# A nanobody against the TATA-box-binding protein of Pyrococcus furiosus

The target is the TATA-box-binding protein of Pyrococcus furiosus, which recognizes promoter DNA at the start of transcription. The site spans a sheet of strands rich in hydrophobic and small polar side chains, bordered by charged residues and loop phenylalanines.

Target sequence: MVDMSKVKLRIENIVASVDLFAQLDLEKVLDLCPNSKYNPEEFPGIICHLDDPKVALLIFSSGKLVVTGAKSVQDIERAVAKLAQKLKSIGVKFKRAPQIDVQNMVFSGDIGREFNLDVVALTLPNCEYEPEQFPGVIYRVKEPKSVILLFSSGKIVCSGAKSEADAWEAVRKLLRELDKYGLLEEEEEEL

Starting nanobody: EVQLVESGGGVVQPGGSLRLSCAASGFRLSWYDVYWYRQAAGIERELIASISLAERIYYVDSVKGRFTISRDNSENTMYLQMNSLRAEDTGLYYCAKAKGIVGIGPPYDGDYHYWGQGTLVTVSS

Structure prediction before any mutation:
Amino acid sequence: MVDMSKVKLRIENIVASVDLFAQLDLEKVLDLCPNSKYNPEEFPGIICHLDDPKVALLIFSSGKLVVTGAKSVQDIERAVAKLAQKLKSIGVKFKRAPQIDVQNMVFSGDIGREFNLDVVALTLPNCEYEPEQFPGVIYRVKEPKSVILLFSSGKIVCSGAKSEADAWEAVRKLLRELDKYGLLEEEEEEL
Amino acid sequence: EVQLVESGGGVVQPGGSLRLSCAASGFRLSWYDVYWYRQAAGIERELIASISLAERIYYVDSVKGRFTISRDNSENTMYLQMNSLRAEDTGLYYCAKAKGIVGIGPPYDGDYHYWGQGTLVTVSS
Repeated sequence: MVDMSKVKLRIENIVASVDLFAQLDLEKVLDLCPNSKYNPEEFPGIICHLDDPKVALLIFSSGKLVVTGAKSVQDIERAVAKLAQKLKSIGVKFKRAPQIDVQNMVFSGDIGREFNLDVVALTLPNCEYEPEQFPGVIYRVKEPKSVILLFSSGKIVCSGAKSEADAWEAVRKLLRELDKYGLLEEEEEEL
Repeated sequence: EVQLVESGGGVVQPGGSLRLSCAASGFRLSWYDVYWYRQAAGIERELIASISLAERIYYVDSVKGRFTISRDNSENTMYLQMNSLRAEDTGLYYCAKAKGIVGIGPPYDGDYHYWGQGTLVTVSS
């Protein structure tokens, strides 16, 4: 078992898909969100920014939503409820209760040590590293499906997880692989 | 430069099949969430399939079971295999990618898609 005691993870973003089960007239919906943007040449939905909870709602005429920028599922539920109430006020009828599905969770973190990423990329299988395009190593975890970005500072980003438990397991697997290939030679902490 | 070039569209009979390609250049396709959208006449673009950075796949209900999205990272190309085509599938098909690498930043302001020019699919009896 690799030592996880120096690993820190913090949720940064949750992305959820939502079905409201109603068709929407986006011109009328645009008026309901005072901090909104709609440019269908760039994106086919309304982008609505809420301050409380602090999230963005991507609103499509099909009644599908994407909620992003949330840091909890409770905030997603609150945002959807606020939008649904506003839609009711203009006469929208919902065929059933909204369905919310978490699609992605992004975590930031630190595995507590520095790395020479050129050495990591030459040694660790299943990673990609092109520093001219991105300054981190991209490491894919097959199960749970996720990706970890590893920076030379030891900072990480974990994306693709659908739960915090999955994010922690992905990091544990990365540390196990780093250890297996001799890339976790112990830093003299007492130095 | 970032480019996405769709190909493989054409005219097909109902029940037929087509395979669309989206060739990417200027970036690694596998580093971004990537999407297929379609646009029928008089309708806004609709997301129909996506494959995330972590290789999670989504389909809209109307194409589920008939369409298959895939990605060939060695060819830097995304595909959409379309089977059992219906007249309702007629439209202009776009591939798109997220602007942000790996979804680190907030996806605000419509800035997070790049689009190809589209390839036309016509399903006619």

All structures and binding outcomes here come from computational prediction, not measurement. Numbering is sequential along each chain and follows no antibody scheme. Each round changes the best nanobody so far, the incumbent, and is compared with it. Changed residues always belong to the binder, and the residues they touch to the target.

## Round 1: L53I and I104Y

In CDR2, L53 rests on target V147 while its backbone hydrogen-bonds to R140; in CDR3, I104 lies against V157. With isoleucine and tyrosine in their places, predicted affinity increases, and this design becomes the incumbent. I53 keeps the same contacts, whereas Y104 meets N13 and makes a backbone hydrogen bond to T68. That suggests the gain lies at 104, though neither change is tested alone.

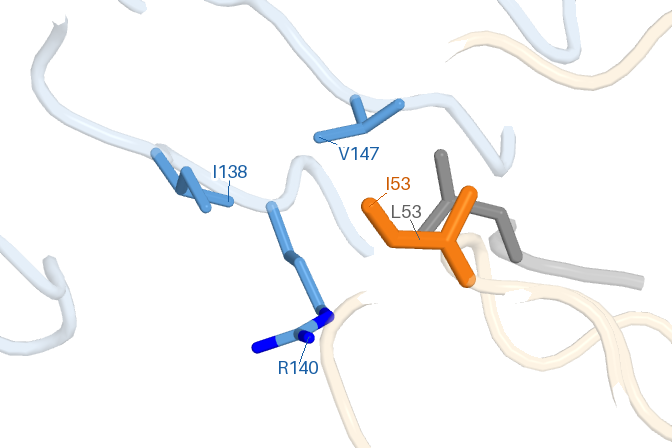
L53I beside target I138, R140 and V147, with the old side chain gray, the new one orange and target residues blue. The close-ups each come from a single predicted structure, whose polar contacts are dashed; the text goes by what most predictions agree on, which may be fewer bonds.

## Round 2: A54T, V102W, P107I and Y108S

A54 touches target S146, V102 covers V106 and V157, P107 grazes F43, and Y108 lies on L58 and T68. Computed binding goes down, and the binder cannot be placed reliably. Tryptophan may crowd the sheet, and serine may surrender useful packing.

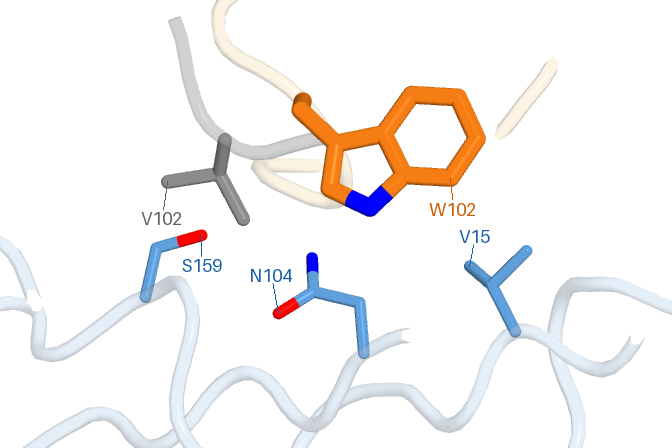
V102W near target V15, N104 and S159, with the old binder superposed on the new pose.

## Round 3: R56Y, G103P, Y104L and P107A

R56 hydrogen-bonds to the target backbone at K145 and G160, close to positively charged K162. The backbones of G103 and Y104 bond to N104 and T68, and P107 brushes F43. Predicted binding is weaker. In a shifted pose, Y56 keeps its hydrogen bonds, but P103 and L104 lose theirs, which points to CDR3 as the likely cause.

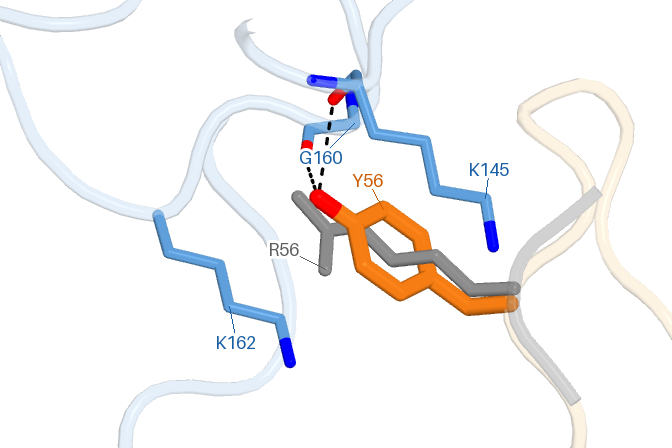
R56Y beside target K145, G160 and K162.

## Round 4: R56Y, A98S, V102I and H113L

R56 sits by target K145 and K162, and V102 on V106 and V157; A98 has no steady partner, and H113 skims F43. Predicted affinity is essentially unchanged, so the incumbent stays. Y56 adds packing on G160 and I102 reaches L149, but contacts lost elsewhere, including binder Y108 on target T68, may offset this.

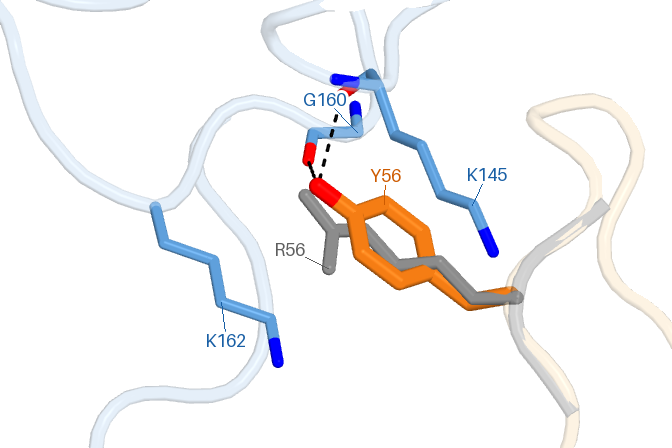
R56Y among target K145, G160 and K162.

## Round 5: E55D, R56Y, Y104R and P106S

E55 lightly touches target R140 and K145, R56 bonds to K145 and G160, Y104 rests on N13, and P106 grazes L58 and V66. Computed binding holds about level, and nothing is kept. The pose shifts: R104 bonds to T68 and S106 meets V15, while binder Y108 leaves target L58 and T68. Gains and losses plausibly cancel.

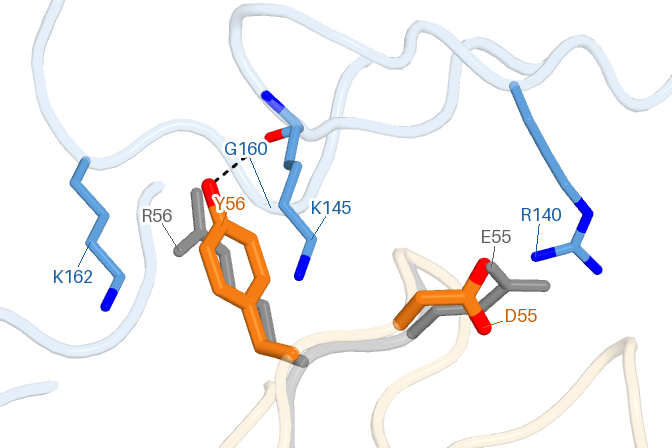
R56Y and E55D with target R140, K145, G160 and K162.

## Round 6: S30W and I101W

The backbone of S30, in CDR1, bonds to target R140, and I101 nestles against F134 and L149. The two tryptophans are predicted to diminish binding sharply, and no dependable pose emerges. One or both positions probably lack room for so large a ring.

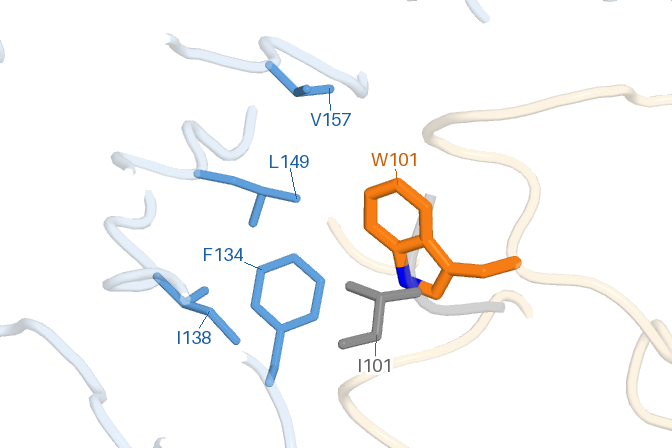
I101W near target F134, I138, L149 and V157.

## Round 7: V102N and H113L

V102 contacts target V106 and V157, while H113 only brushes F43. Predicted binding is about the same, and the incumbent stands. In a shifted pose, the N102 backbone bonds to S159 and L113 settles on F43. Position 102 apparently tolerates a compact polar residue, at least in this pairing.

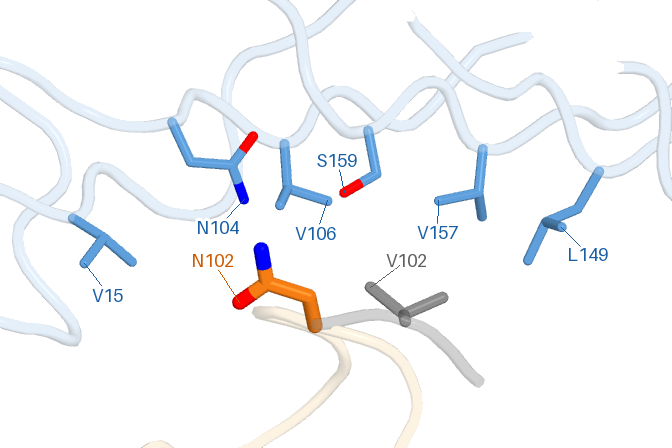
V102N with target V106, L149, V157 and S159.

## Round 8: I53Y and R56E

I53 lies on target V147, and R56 bonds to the backbone of K145 and G160. Predicted affinity decreases. Y53 makes new hydrogen bonds and E56 pairs with K162, but the pose shifts, and the salt bridge from binder R28 to target E130 breaks. Attractive local contacts seem to cost more than they return.

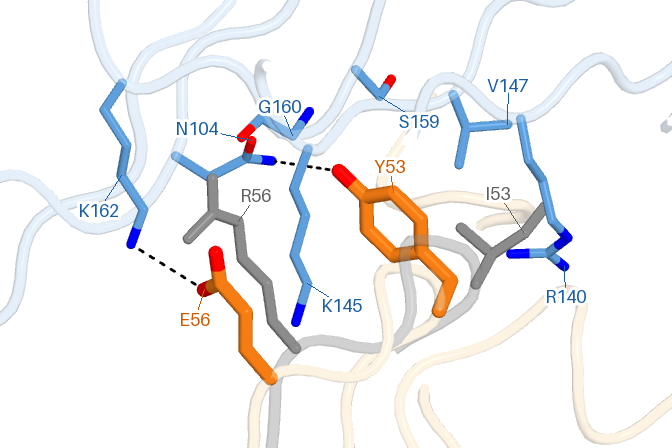
I53Y and R56E near target N104, V147, G160 and K162.

## Round 9: R28H and A54K

R28 forms a salt bridge with target E130, and A54 fits against S146. Computed binding goes down steeply, leaving no trustworthy pose. Mostly neutral histidine would weaken the ion pair, while lysine would bring bulk and positive charge near target K145; either could be responsible.

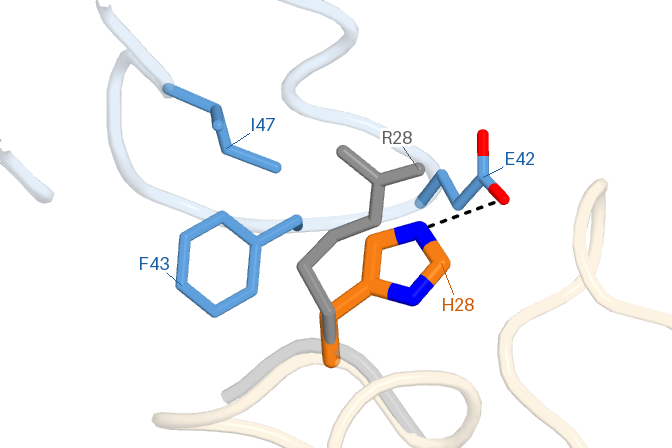
R28H near target E42, F43 and I47, with the old binder superposed on the new pose.

## Round 10: W31R and R56Y

W31 hydrogen-bonds to target E128 and lies against E130, Q133, F134 and I138; R56 borders K145 and K162. Predicted binding is far weaker, and the placement is uncertain. Since R56Y is tolerated in rounds 4 and 5, losing tryptophan's broad contact surface is the likelier cause.

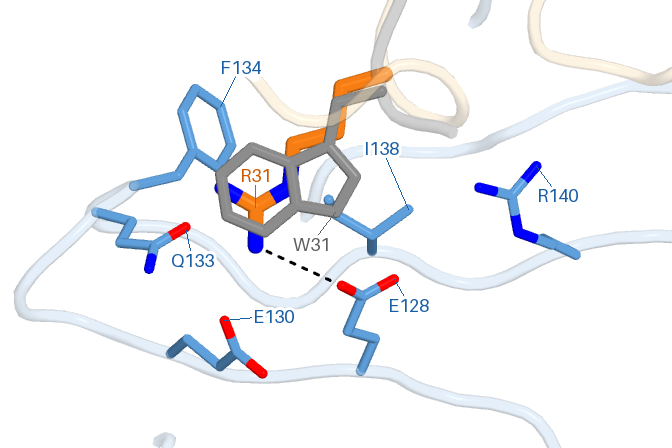
W31R among target E128, E130, Q133, F134 and I138.

## Round 11: I53L, R56Y, V102I and Y104F

I53 touches target V147, R56 holds K145 and G160, V102 covers V106 and V157, and Y104 meets N13. Together the changes are predicted to diminish binding, with no reliable pose to explain why. R56Y and V102I are tolerated in round 4, so suspicion falls on the altered branching at 53 or the missing hydroxyl at 104.

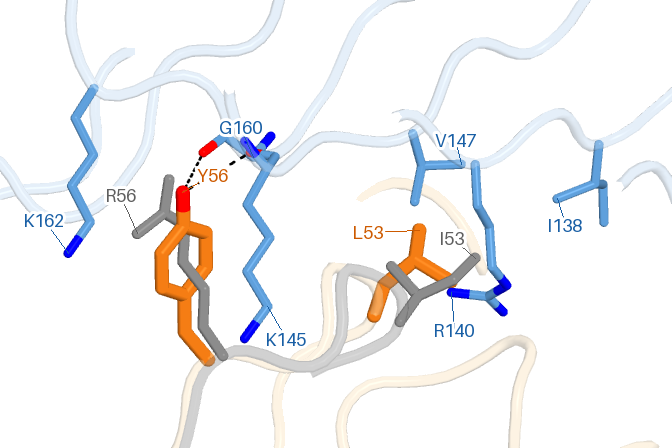
R56Y and I53L with target R140, K145, V147 and K162.

## Round 12: W31S, A54D, I101M and P107V

W31 and I101 both lean on target F134, A54 touches S146, and P107 skims F43. Predicted affinity decreases greatly, and the complex has no convincing arrangement. Removing the tryptophan ring is again a plausible cause, though the other changes may contribute.

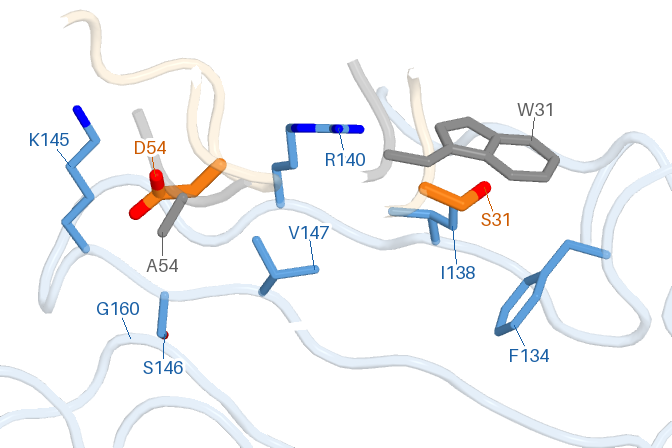
W31S and A54D near target F134, I138, R140 and S146.

## Round 13: W31M, R56E, P106I and Y108L

W31 covers the patch around target F134, R56 bonds to K145 and G160, P106 grazes V66, and Y108 rests on L58 and T68. Computed binding goes down markedly, without a dependable pose. Methionine's hydrophobicity may be no substitute for a flat, hydrogen-bonding ring, although its effect is not isolated.

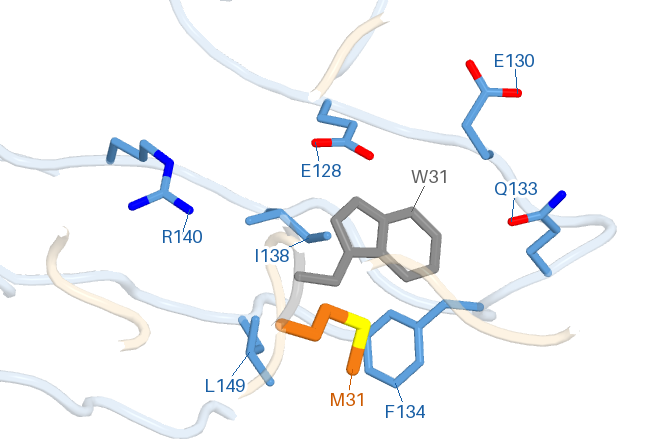
W31M with target E128, E130, Q133, F134 and I138.

## Round 14: V34T and G103S

V34 has no steady target contact, and the G103 backbone bonds to target N104. Predicted binding is stronger, and both changes are carried forward. T34 still has no steady partner, and S103 only brushes N104 and V106, so their own contacts do not explain the gain. Binder Y104 now reaches target V106, and binder Y108 target F43, perhaps through a subtle reshaping of CDR3.

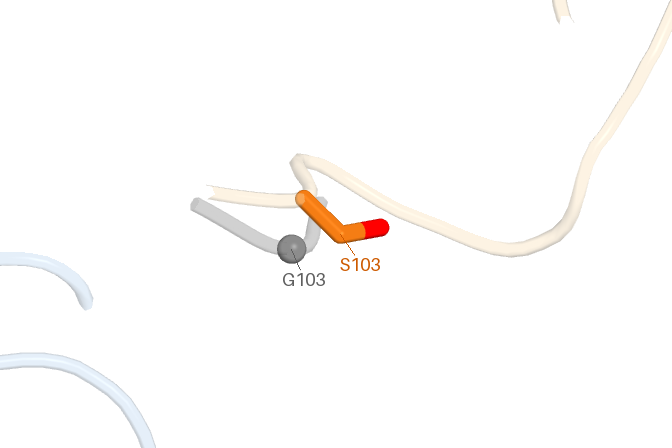
G103S, with no target residue close enough to be drawn.

## Round 15: R56Y, Y58K, A98S and V102I

R56 bonds to the target backbone beside like-charged K162, V102 touches V106, and neither Y58 nor A98 has a steady partner. Computed binding goes up, and all four changes enter the incumbent.

Y56 keeps the hydrogen bonds without the charge repulsion, K58 bonds to Q103, and I102 spreads across V106, L149 and V157. S98 still makes no steady contact. Three of these changes appear in the neutral round 4, so K58 may matter, but the background also differs and H113L is absent.

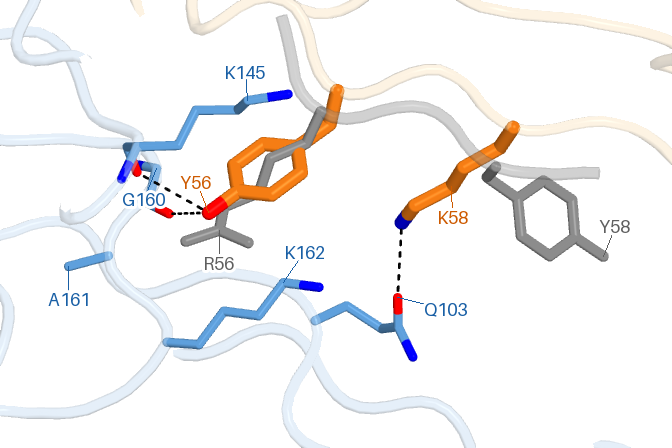
R56Y and Y58K beside target Q103, K145, G160 and K162.

## Round 16: S30D and I102Y

S30 bonds through its backbone to target R140, and I102 occupies the patch of V106, L149 and V157. This pair is predicted to diminish binding severely, and no secure pose remains. Tyrosine may overfill the patch, or aspartate may be repelled by target E128.

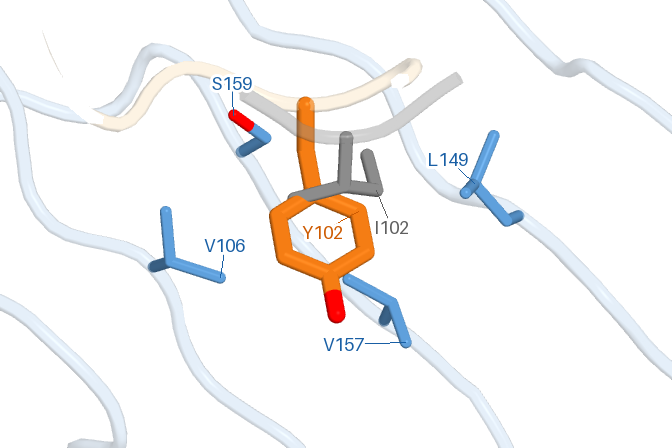
I102Y against target V106, L149, V157 and S159.

## Round 17: E55G and G100D

E55 makes glancing contact with target R140 and K145, and G100 has no steady partner. Predicted affinity decreases. G55 just reaches K145, D100 finds no partner, and binder R28 loses its packing against target E130. The contacts explain little; moving a charge and a glycine may alter the loops' preferred shapes.

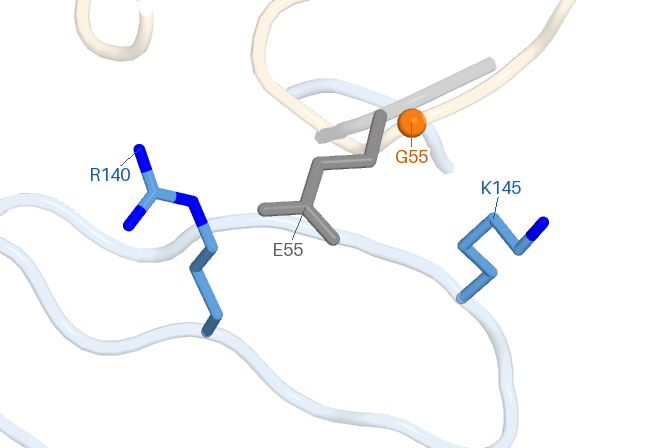
E55G near target R140 and K145.

## Round 18: Y56N and Y104R

Y56 lies along target K145, G160 and K162, while Y104 touches N13 and V106 and bonds to T68. Predicted binding is much the same, so the tyrosines stay. N56 retains a bond to G160, and R104 the backbone bond to T68, suggesting that neither ring is essential.

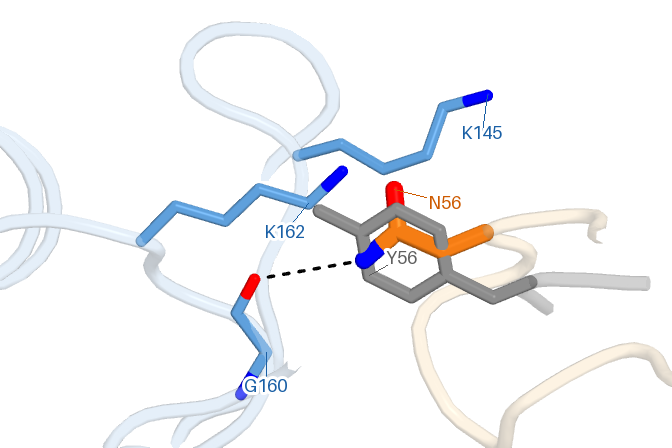
Y56N beside target K145, G160 and K162.

## Round 19: E55G, G100D, I102V and H113L

E55 grazes target R140 and K145, I102 covers V106, L149 and V157, and G100 and H113 lack steady partners. Computed binding goes down. Yet V102 keeps those contacts and the G55 backbone bonds to K145. The pair shared with round 17, E55G and G100D, is the likeliest cause.

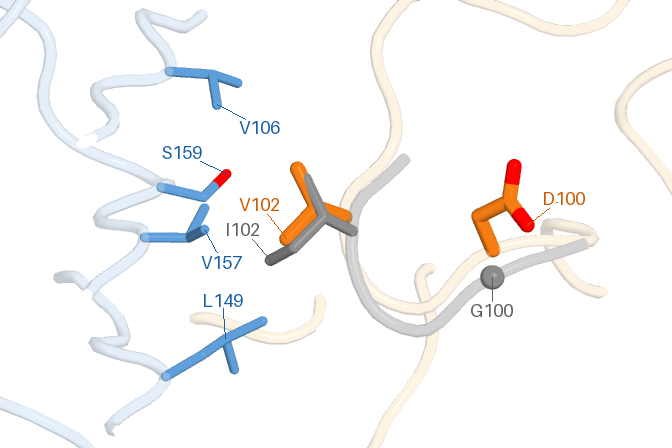
I102V and G100D with target V106, L149, V157 and S159.

## The resulting design

The best design is that of round 15, carrying V34T, L53I, R56Y, Y58K, A98S, V102I, G103S and I104Y. Its predicted binding is far stronger than that of the start, and its interface is modelled with moderate confidence.

Final nanobody: EVQLVESGGGVVQPGGSLRLSCAASGFRLSWYDTYWYRQAAGIERELIASISIAEYIKYVDSVKGRFTISRDNSENTMYLQMNSLRAEDTGLYYCAKSKGIISYGPPYDGDYHYWGQGTLVTVSS

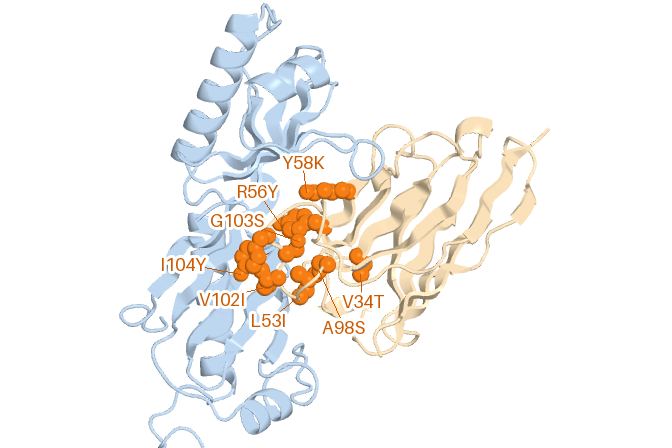
The whole final complex, target pale blue and binder pale orange, with side chains that differ from the start as orange spheres.

## What this target wants from a binder

Because changes always come in groups, preferences at single positions are inferences. In CDR1, the predictions favor keeping W31 on the patch around target F134, R28 paired with target E130, and a small serine at 30. Every variant altering one of these shows a large drop in computed binding.

In CDR2, they favor isoleucine at 53 on target V147, alanine at 54, and a hydrogen-bond donor at 56 facing the target backbone near G160. Tyrosine serves there without placing a like charge beside target K162, and lysine at 58 adds a bond to target Q103.

In CDR3, they favor medium aliphatic side chains at 101 and 102 over target F134, V106, L149 and V157. Position 104 accepts tyrosine or arginine, both bonding to target T68, and binder Y108 covers target F43, I47 and L58. Serine at 103 is favored together with threonine at 34.

The predictions disfavor large aromatic rings at binder positions 30, 101 and 102, bigger residues at 54, glutamate at 56, replacing Y108, and combining E55G with G100D.